Side-chain replacements in a nanobody against a putative quinol monooxygenase

The target is a putative quinol monooxygenase from an unclassified Formosa: MKNQLSIIAKISAKAEHTEFVKDALLHLVKASRPDKGCINYNLLQDNTDKNSFVVYENWKDEAALDLHLNTAHFKAFMEKTEGMLSEFTVNKMTMIS

We start from this nanobody: QVQLVESGGGLVQPGGSLRLSCAASRSLSDFNVVGWYRQAPGKERESVASHIFGGLTKYADSVKGRFTISRDNAKNTVYLQMNSLKPEDTAVYYCTTRRIYDDNPSWGQGTQVTVSS

The two are predicted to dock like this:
Amino acid sequence: MKNQLSIIAKISAKAEHTEFVKDALLHLVKASRPDKGCINYNLLQDNTDKNSFVVYENWKDEAALDLHLNTAHFKAFMEKTEGMLSEFTVNKMTMIS
Amino acid sequence: QVQLVESGGGLVQPGGSLRLSCAASRSLSDFNVVGWYRQAPGKERESVASHIFGGLTKYADSVKGRFTISRDNAKNTVYLQMNSLKPEDTAVYYCTTRRIYDDNPSWGQGTQVTVSS
């Protein structure tokens, strides 16, 4: 069985920018799902802290993730949210169940 | 693989300023995280400042308000503006880069900053 690469990306917006960041993330999700090797790409919003989001991603391998990070839509997300985030962390994980 | 070369270090009096530069051998747009670390004699290397794409900057408490990280993607250069320098800022300063999905940063060779009378 090939090991998929799972990603948990935690992204928090500064409070004054939450709706803009949410919209930018929704566009990123839509553009990213067709990326080569993308298994799924899902946006979650915290039920208590509405400024806090998680992107849950599954990729066929590291090479697929690398291609995604070089796409115009990923780079555009980076540019559009400049100055608007209070947190951006990434954990690489292996699905074990 | 990226090569990083720091410059701009030197000897400065307390209260003075220095601007460190870090030249990268590849486009900085390939890297989501750029940063500066420092290591004083006999101490562990510590994070000083980082810039994560999307505009998040983080600073060590000891340098907040005095140091500013910035980057110039057209010049492939990362900067650290260091104001109101104190003797405790004396250290070798290292530039780093990585992609946010990688755990292993690339490091420069460092530049010495000495703050004394």
């Amino acid at each position: 069985m090939k090991n998929q690469l799972s990603i948990i990306a935690k992204i928090s917006a500064k409070a004054e920018h939450t709706e803009f960041v949410k919209d930018a993330l929704l566009h990123l999700v839509k553009a990213s799902r067709p990326d080569k090797g993308c298994i799924n790409y899902n946006l979650l919003q915290d039920n208590t802290d509405k400024n806090s989001f998680v992107v849950y991603e599954n990729w066929k391998d590291e090479a697929a993730l690398d291609l995604h990070l070089n796409t115009a839509h990923f780079k555009a997300f980076m540019e559009k949210t400049e100055g608007m985030l209070s947190e951006f962390t990434v954990n690489k994980m292996t699905m074990i169940s | 693989q990226v090569q990083l070369v720091e410059s701009g270090g030197g000897l400065v009096q307390p209260g003075g300023s220095l601007r460190l530069s870090c030249a990268a051998s590849r486009s900085l747009s390939d890297f989501n995280v750029v940063g500066w670390y420092r290591q004083a004699p006999g101490k562990e290397r510590e994070s000083v400042a980082s810039h994560i794409f999307g505009g998040l900057t983080k600073y060590a408490d000891s340098v907040k308000g005095r140091f500013t990280i910035s980057r110039d993607n057209a010049k492939n250069t990362v900067y650290l503006q260091m104001n109101s320098l104190k003797p405790e800022d004396t250290a070798v300063y290292y530039c780093t880069t990585r992609r946010i999905y990688d755990d292993n940063p690339s490091w420069g060779q460092g530049t010495q900053v000495t703050v004394s009378s």

However plausible they seem, the structures and binding effects that follow are predictions, not measurements.

Our first candidate is Phe53Asn+Gly55Asn+Arg99Val, numbering sequentially along the chain, and it is predicted to bind worse than the starting design. In the binder's CDR2 loop, Phe53 rests on the target's Phe74, Met78 and Phe88, and Gly55 grazes Glu82 and Gly83. In CDR3, Arg99 forms a salt bridge with target Asp66. The variant cannot be placed reliably. Losing a hydrophobic ring or a charge pair could matter, but we cannot separate the replacements.

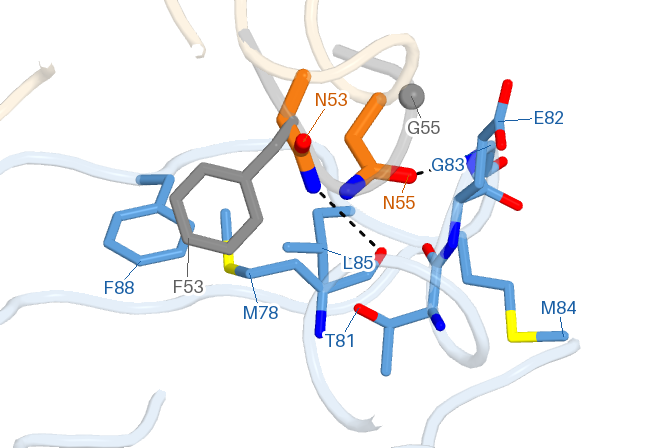
Gly55Asn and Phe53Asn, with old side chains gray, new ones orange, and target residues, including Met78, Glu82 and Phe88, blue. These views use one predicted model apiece and draw its polar contacts as dashes; the description keeps to bonds found in a majority of the models.

Next comes Phe53Leu, which is predicted to be beneficial. Where the ring lay against the target's Phe74, Met78 and Phe88, leucine only brushes Met78, so the contacts do not explain the gain. Perhaps a smaller, still hydrophobic side chain is easier to accommodate. This candidate becomes the current lead, which we build on until another beats it.

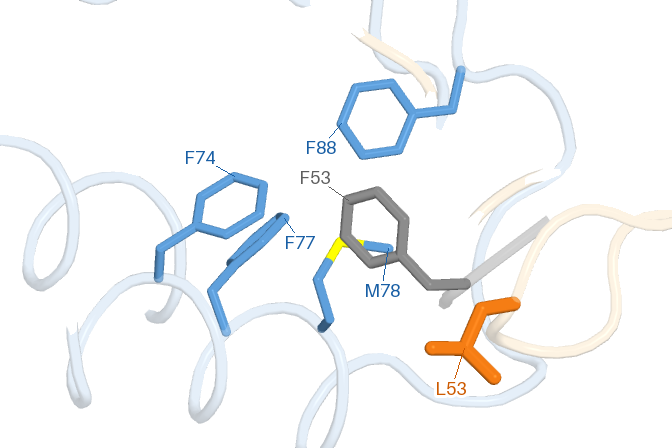
Phe53Leu beside target Phe74, Phe77, Met78 and Phe88.

Tyr101Phe, in CDR3, comes out behind in the prediction. The tyrosine sits among the target's Ile7, Leu65, Leu69, Phe74 and Val90, hydrogen bonding to Glu57 and, through its backbone, to Lys92. Phenylalanine keeps the ring but yields no dependable pose. Since only the hydroxyl is removed, we can infer that this polar tip helps position the loop.

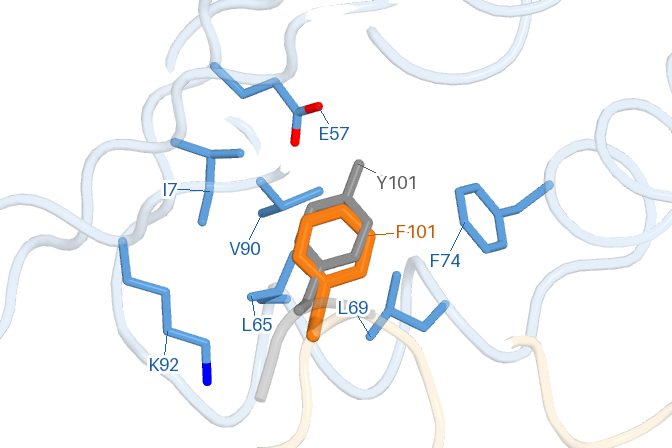
Tyr101Phe with target residues including Ile7, Glu57 and Leu65.

With Leu53Val+Gly54Thr+Tyr101Ile, the nanobody is predicted to bind far worse. In the current lead, Leu53 lightly touches target Met78, Gly54 shares a backbone hydrogen bond with target Gly83, and Tyr101 supplies its ring and hydroxyl. All the new side chains branch next to the backbone, which may constrain the loops, but there is no trustworthy complex to inspect and no single replacement to blame.

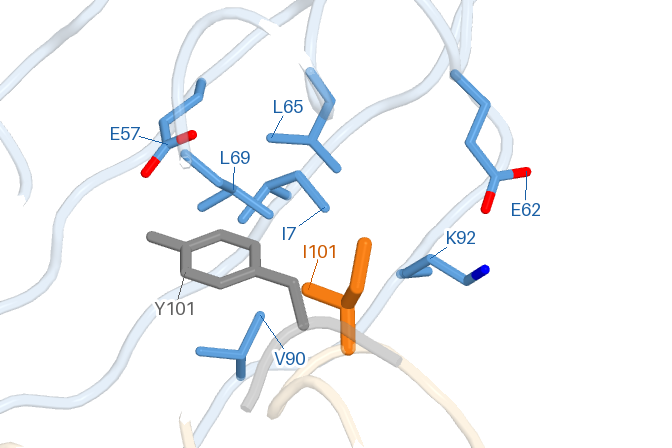
Tyr101Ile with target residues including Glu57, Leu65 and Val90.

Now take Ile100Leu, which is far inferior by the score. The binder's Ile100, in CDR3, lies against Phe88 and Val90 on a target strand, while the leucine variant finds no convincing placement. These side chains have the same size and similar hydrophobicity, so shape is probably what counts.

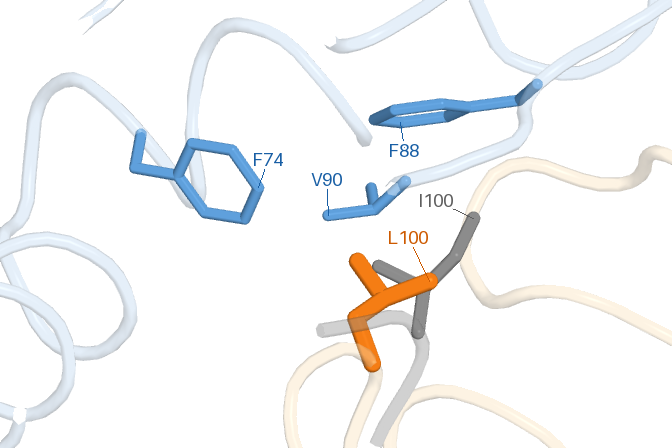
Ile100Leu near target Phe74, Phe88 and Val90.

Asn32Gln+Gly54Leu+Gly55Asn comes out ahead in the prediction. In CDR1, Asn32 had no steady partner, whereas the longer Gln32 reaches target Leu69. In CDR2, Leu54 gives up glycine's backbone bond to target Gly83 and leans on Lys75 and Met78. The binder's Asn55 hydrogen bonds to the backbone of target Met78 and touches Glu82, where glycine merely skimmed Gly83.

The pose also shifts: the binder's Tyr101 leaves the target's Ile7, Glu57 and Phe74 for Glu62 and Asp66, hydrogen bonding to the latter. Putting side chains where the glycines were plausibly improves the fit, though the credit belongs to the set. All three replacements pass into the current lead.

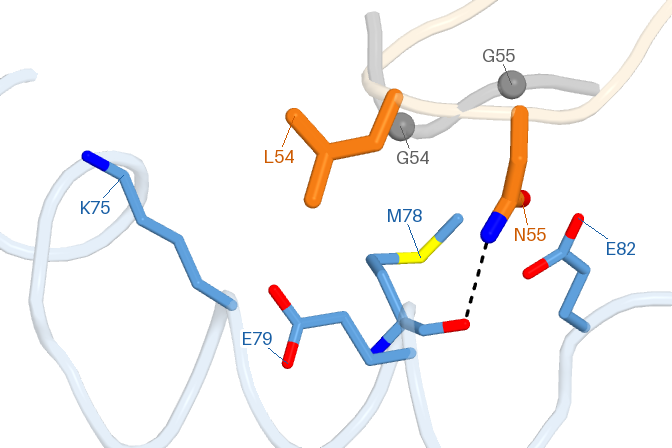
Gly54Leu and Gly55Asn by target Lys75, Met78, Glu79 and Glu82, with the old binder laid onto the new pose.

Tyr101Lys is predicted to be strongly deleterious. The tyrosine now contacts the target's Glu62, Leu65, Asp66 and Lys92. You might expect lysine to suit the acidic neighbors, yet no reliable pose emerges. A flexible, charged chain apparently cannot stand in for a flat ring that holds its hydroxyl toward Asp66.

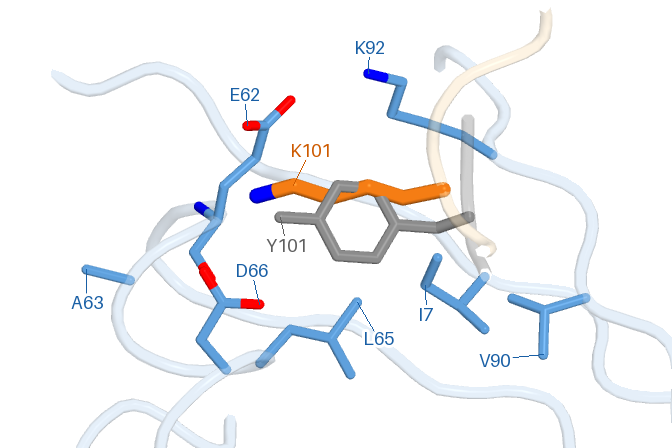
Tyr101Lys laid onto the earlier pose, near target Glu62, Leu65, Asp66 and Lys92.

The candidate Asn55Ser+Ile100Val+Asp102Lys falls far behind in the prediction. The pose moves, and Ser55 bonds to the backbone of target Val90, where asparagine bonded to Met78. Val100 only grazes target Lys75, without isoleucine's hold on Phe88 and Val90. In CDR3, replacing Asp102 removes a likely repulsion from target Glu62 but also a salt bridge to Lys92, and the new lysine finds no lasting partner. Any of these losses could contribute.

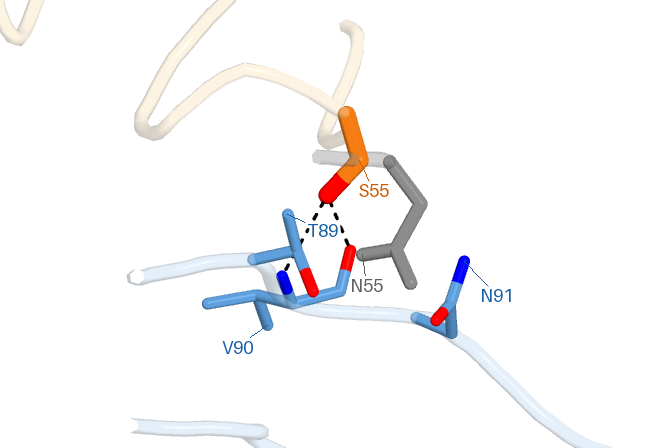
Asn55Ser by target Thr89, Val90 and Asn91, with the old binder laid onto the new pose.

Back in CDR2, Leu56Phe is predicted to bind better. Leucine touched only target Phe88, while phenylalanine extends across Leu85, Ser86, Glu87 and Phe88. Nearby, the binder's Leu54 gains contact with target Glu79, and its Asn55 settles against Met78. In CDR3, Ile100 loses target Phe88 and Tyr101 no longer rests on Lys92. The broad ring seems to cover the target's loop and strand well enough to outweigh that, and Phe56 joins the current lead.

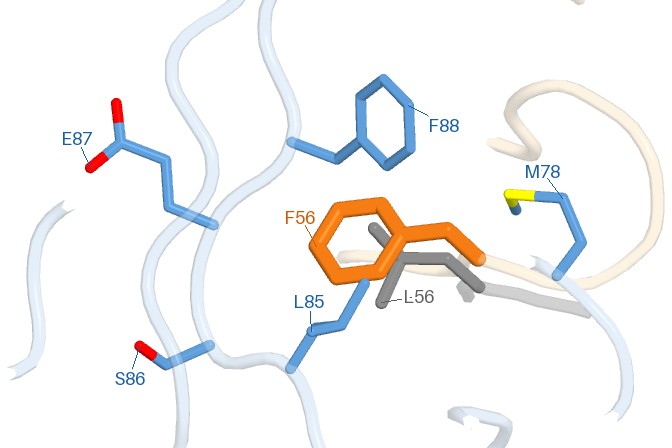
Leu56Phe alongside target Met78, Leu85, Ser86, Glu87 and Phe88.

Arg98Lys is predicted to be neutral. Neither side chain at this CDR3 position steadily contacts the target, and the positive charge is preserved. The neighboring Arg99 loses its salt bridge to target Asp66, at no evident cost. We keep Arg98.

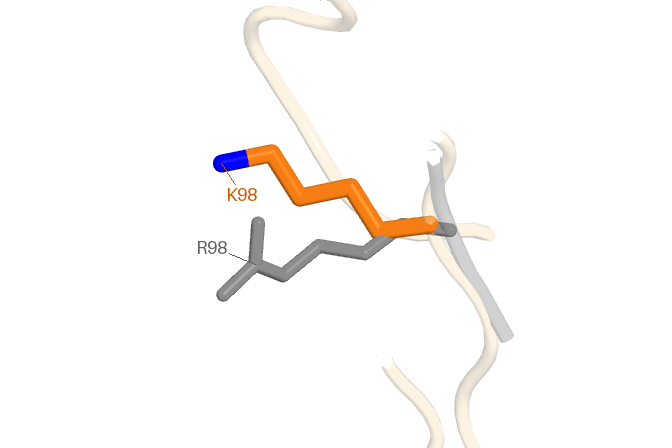
Arg98Lys, with no target residue close enough to draw.

In CDR1, Asp30Val is far inferior by the score. Neither aspartate nor valine has a steady target contact, so direct interactions do not explain this. The pose does shift, and one possibility is that aspartate supports a loop shape that the branched, hydrophobic valine disturbs.

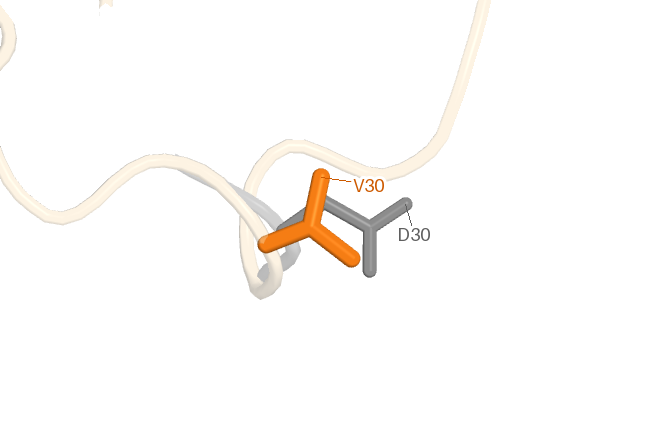
Asp30Val, with the old binder laid onto the new pose and no target residue near enough to draw.

For Tyr101Asn, the prediction is much worse binding. Tyrosine lies along the target's Glu62, Leu65 and Asp66 and hydrogen bonds to Asp66, whereas the variant has no credible placement. Asparagine can hydrogen bond too, but it presumably lacks the reach and surface this helix calls for.

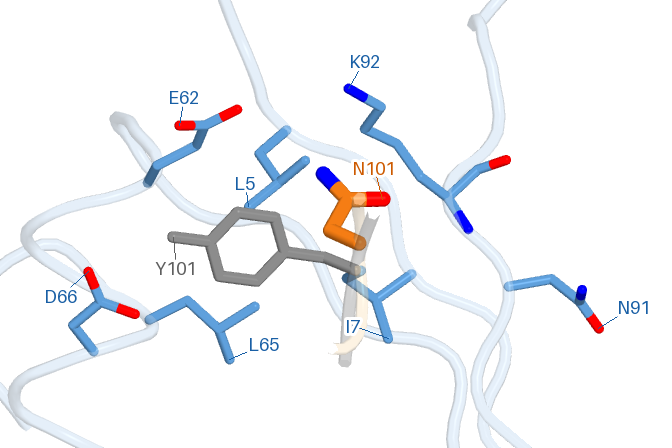
Tyr101Asn laid onto the earlier pose, near target Glu62, Leu65 and Asp66.

Arg99Asn comes out far behind in the prediction. A short, neutral amide cannot reproduce arginine's salt bridge with target Asp66, and the variant's pose is uncertain. But recall that the bridge disappeared harmlessly with Arg98Lys. Arginine's length or charge may therefore matter beyond that particular pairing.

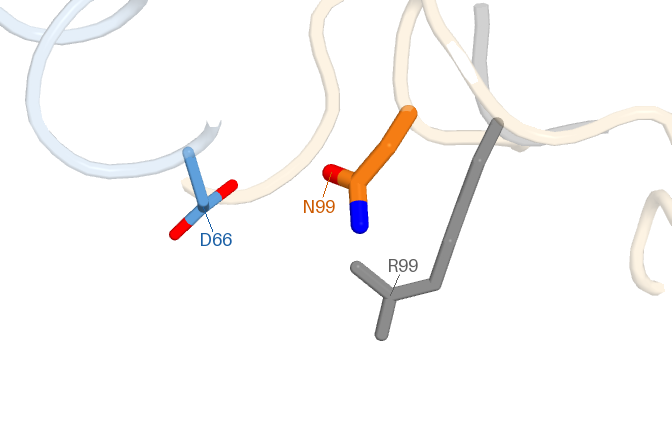
Arg99Asn next to target Asp66.

Consider Leu53Ile, predicted to be strongly deleterious. In the current lead, Leu53 has come to nestle against the target's Phe74, Met78 and Phe88. With isoleucine, the binder cannot be positioned with confidence. Branching close to the backbone may fit this patch poorly, which would agree with the earlier candidate containing Val53, although that one carried other replacements.

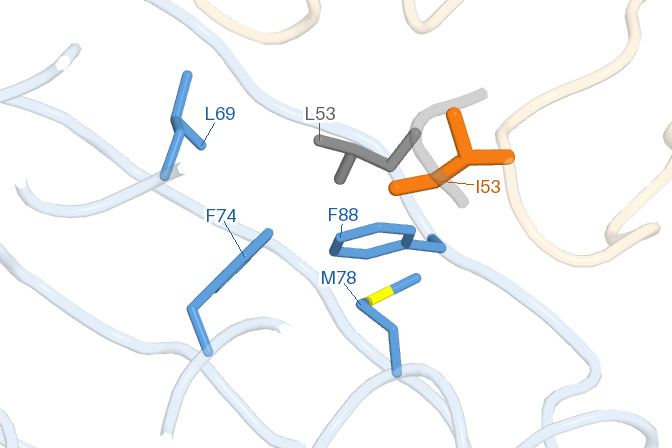
Leu53Ile among target Leu69, Phe74, Met78 and Phe88.

Asn55Ser, this time alone, is predicted to bind far worse. Asparagine bonds to the backbone of target Met78 and lies against Met78 and Glu82. Serine touches target Leu85 instead, and the binder's Leu54 loses Glu79. Serine is likely too short to make the same hydrogen bond.

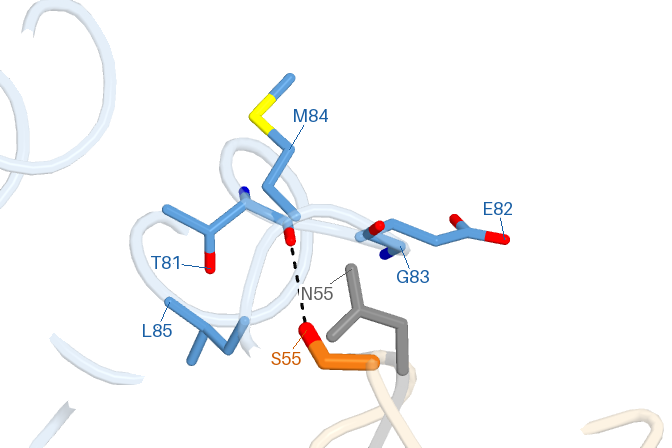
Asn55Ser near target Glu82, Gly83 and Leu85, with the old binder laid onto the new pose.

At the same position, Asn55Leu is much inferior by the score. The pose shifts, taking residue 55 from the target's Met78 and Glu82 to Val90 and Lys92, with a hydrogen bond from its backbone to Lys92. The binder's Leu54 loses target Met78 and Glu79, and its Phe56 loses Leu85. Leucine has roughly asparagine's size without its polarity, so together with serine it suggests that both reach and hydrogen bonding matter.

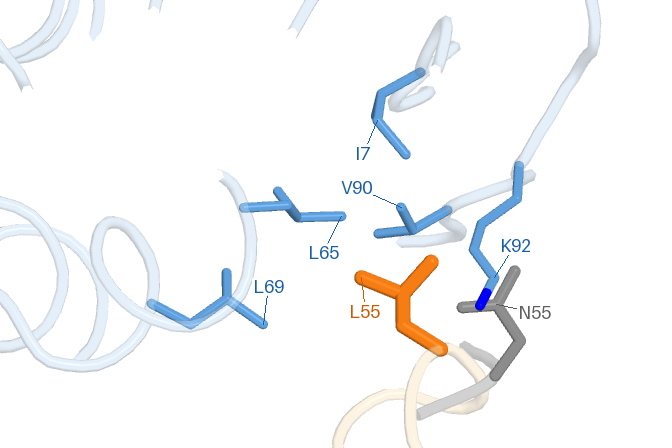
Asn55Leu near target Leu65, Val90 and Lys92, with the old binder laid onto the new pose.

Thr57Lys+Arg98Lys+Asn104Glu comes out about level in the prediction. None of these CDR2 and CDR3 positions steadily contacts the target, before or after. Elsewhere, target Lys92 gains a hydrogen bond with the backbone of the binder's Tyr101 and a salt bridge with its Asp103. Meanwhile, binder Arg99 loses target Asp66, and Tyr101 loses Leu65. These changes may cancel, and the current lead stays.

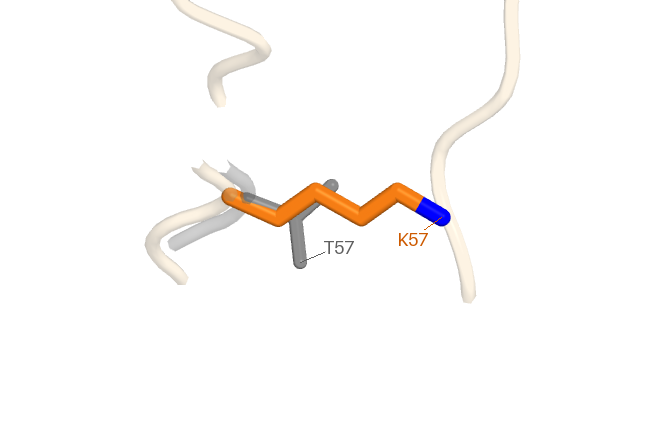
Thr57Lys, with no target residue close enough to draw.

Phe56Ala is predicted to be highly deleterious. The ring spanned the target from Leu85 to Phe88, and alanine's methyl group holds no steady contact. The binder's Leu53 also loses target Phe74 and Phe88, and its Leu54 loses Met78. New contacts, from binder Asn55 to target Leu85 and from Ile100 and Tyr101 to target Leu69, do not compensate. The ring probably helps seat the whole CDR2 loop.

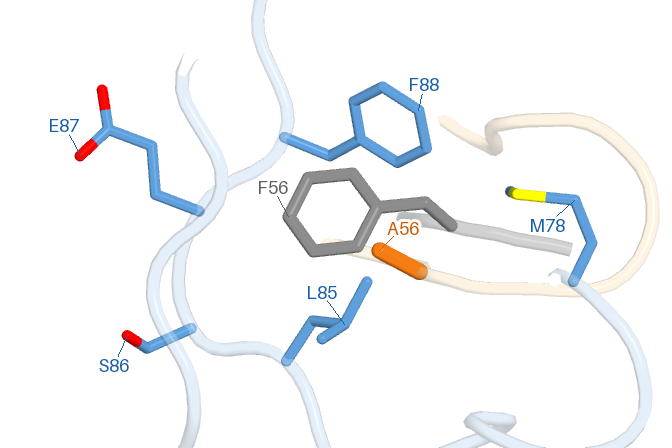
Phe56Ala alongside target Met78, Leu85, Ser86, Glu87 and Phe88.

The best design overall, then, carries Asn32Gln+Phe53Leu+Gly54Leu+Gly55Asn+Leu56Phe. It is predicted to bind far better than the start, with moderate confidence in the modelled interface.

Here is its sequence: QVQLVESGGGLVQPGGSLRLSCAASRSLSDFQVVGWYRQAPGKERESVASHILLNFTKYADSVKGRFTISRDNAKNTVYLQMNSLKPEDTAVYYCTTRRIYDDNPSWGQGTQVTVSS

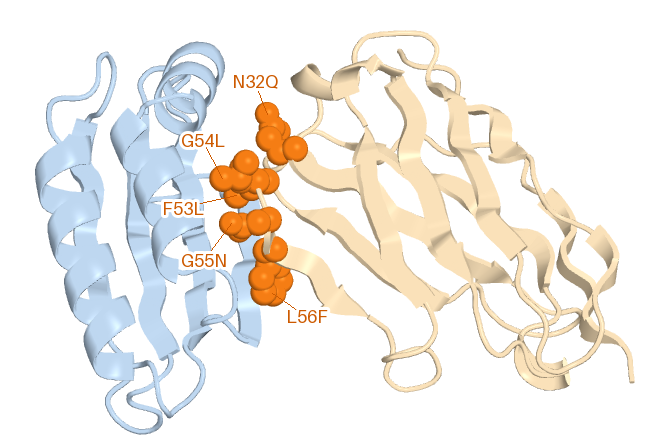
The whole final complex, with the target pale blue, the binder pale orange and side chains that differ from the start as orange spheres.

So what does this target want from a binder? In CDR2, the predictions favor hydrophobic side chains around a polar anchor. That means leucine at 53 against the target's Phe74, Met78 and Phe88, asparagine at 55 bonding to the backbone of Met78, and an aromatic ring at 56 along Leu85 to Phe88. The binder's Leu54, on target Met78 and Glu79, and Gln32, on target Leu69, belong to the favored design, though neither was tested alone.

In CDR3, the predictions favor what was already there: arginine at 99 near target Asp66, isoleucine at 100 on Val90, and tyrosine at 101, offering both ring and hydroxyl to the helix bearing Glu62, Leu65 and Asp66.

They argue against shrinking binder residue 56, making 55 shorter or nonpolar, and treating leucine and isoleucine as interchangeable at 53 or 100. They also favor keeping the binder's Asp30 over valine, even though it has no steady contact with the target.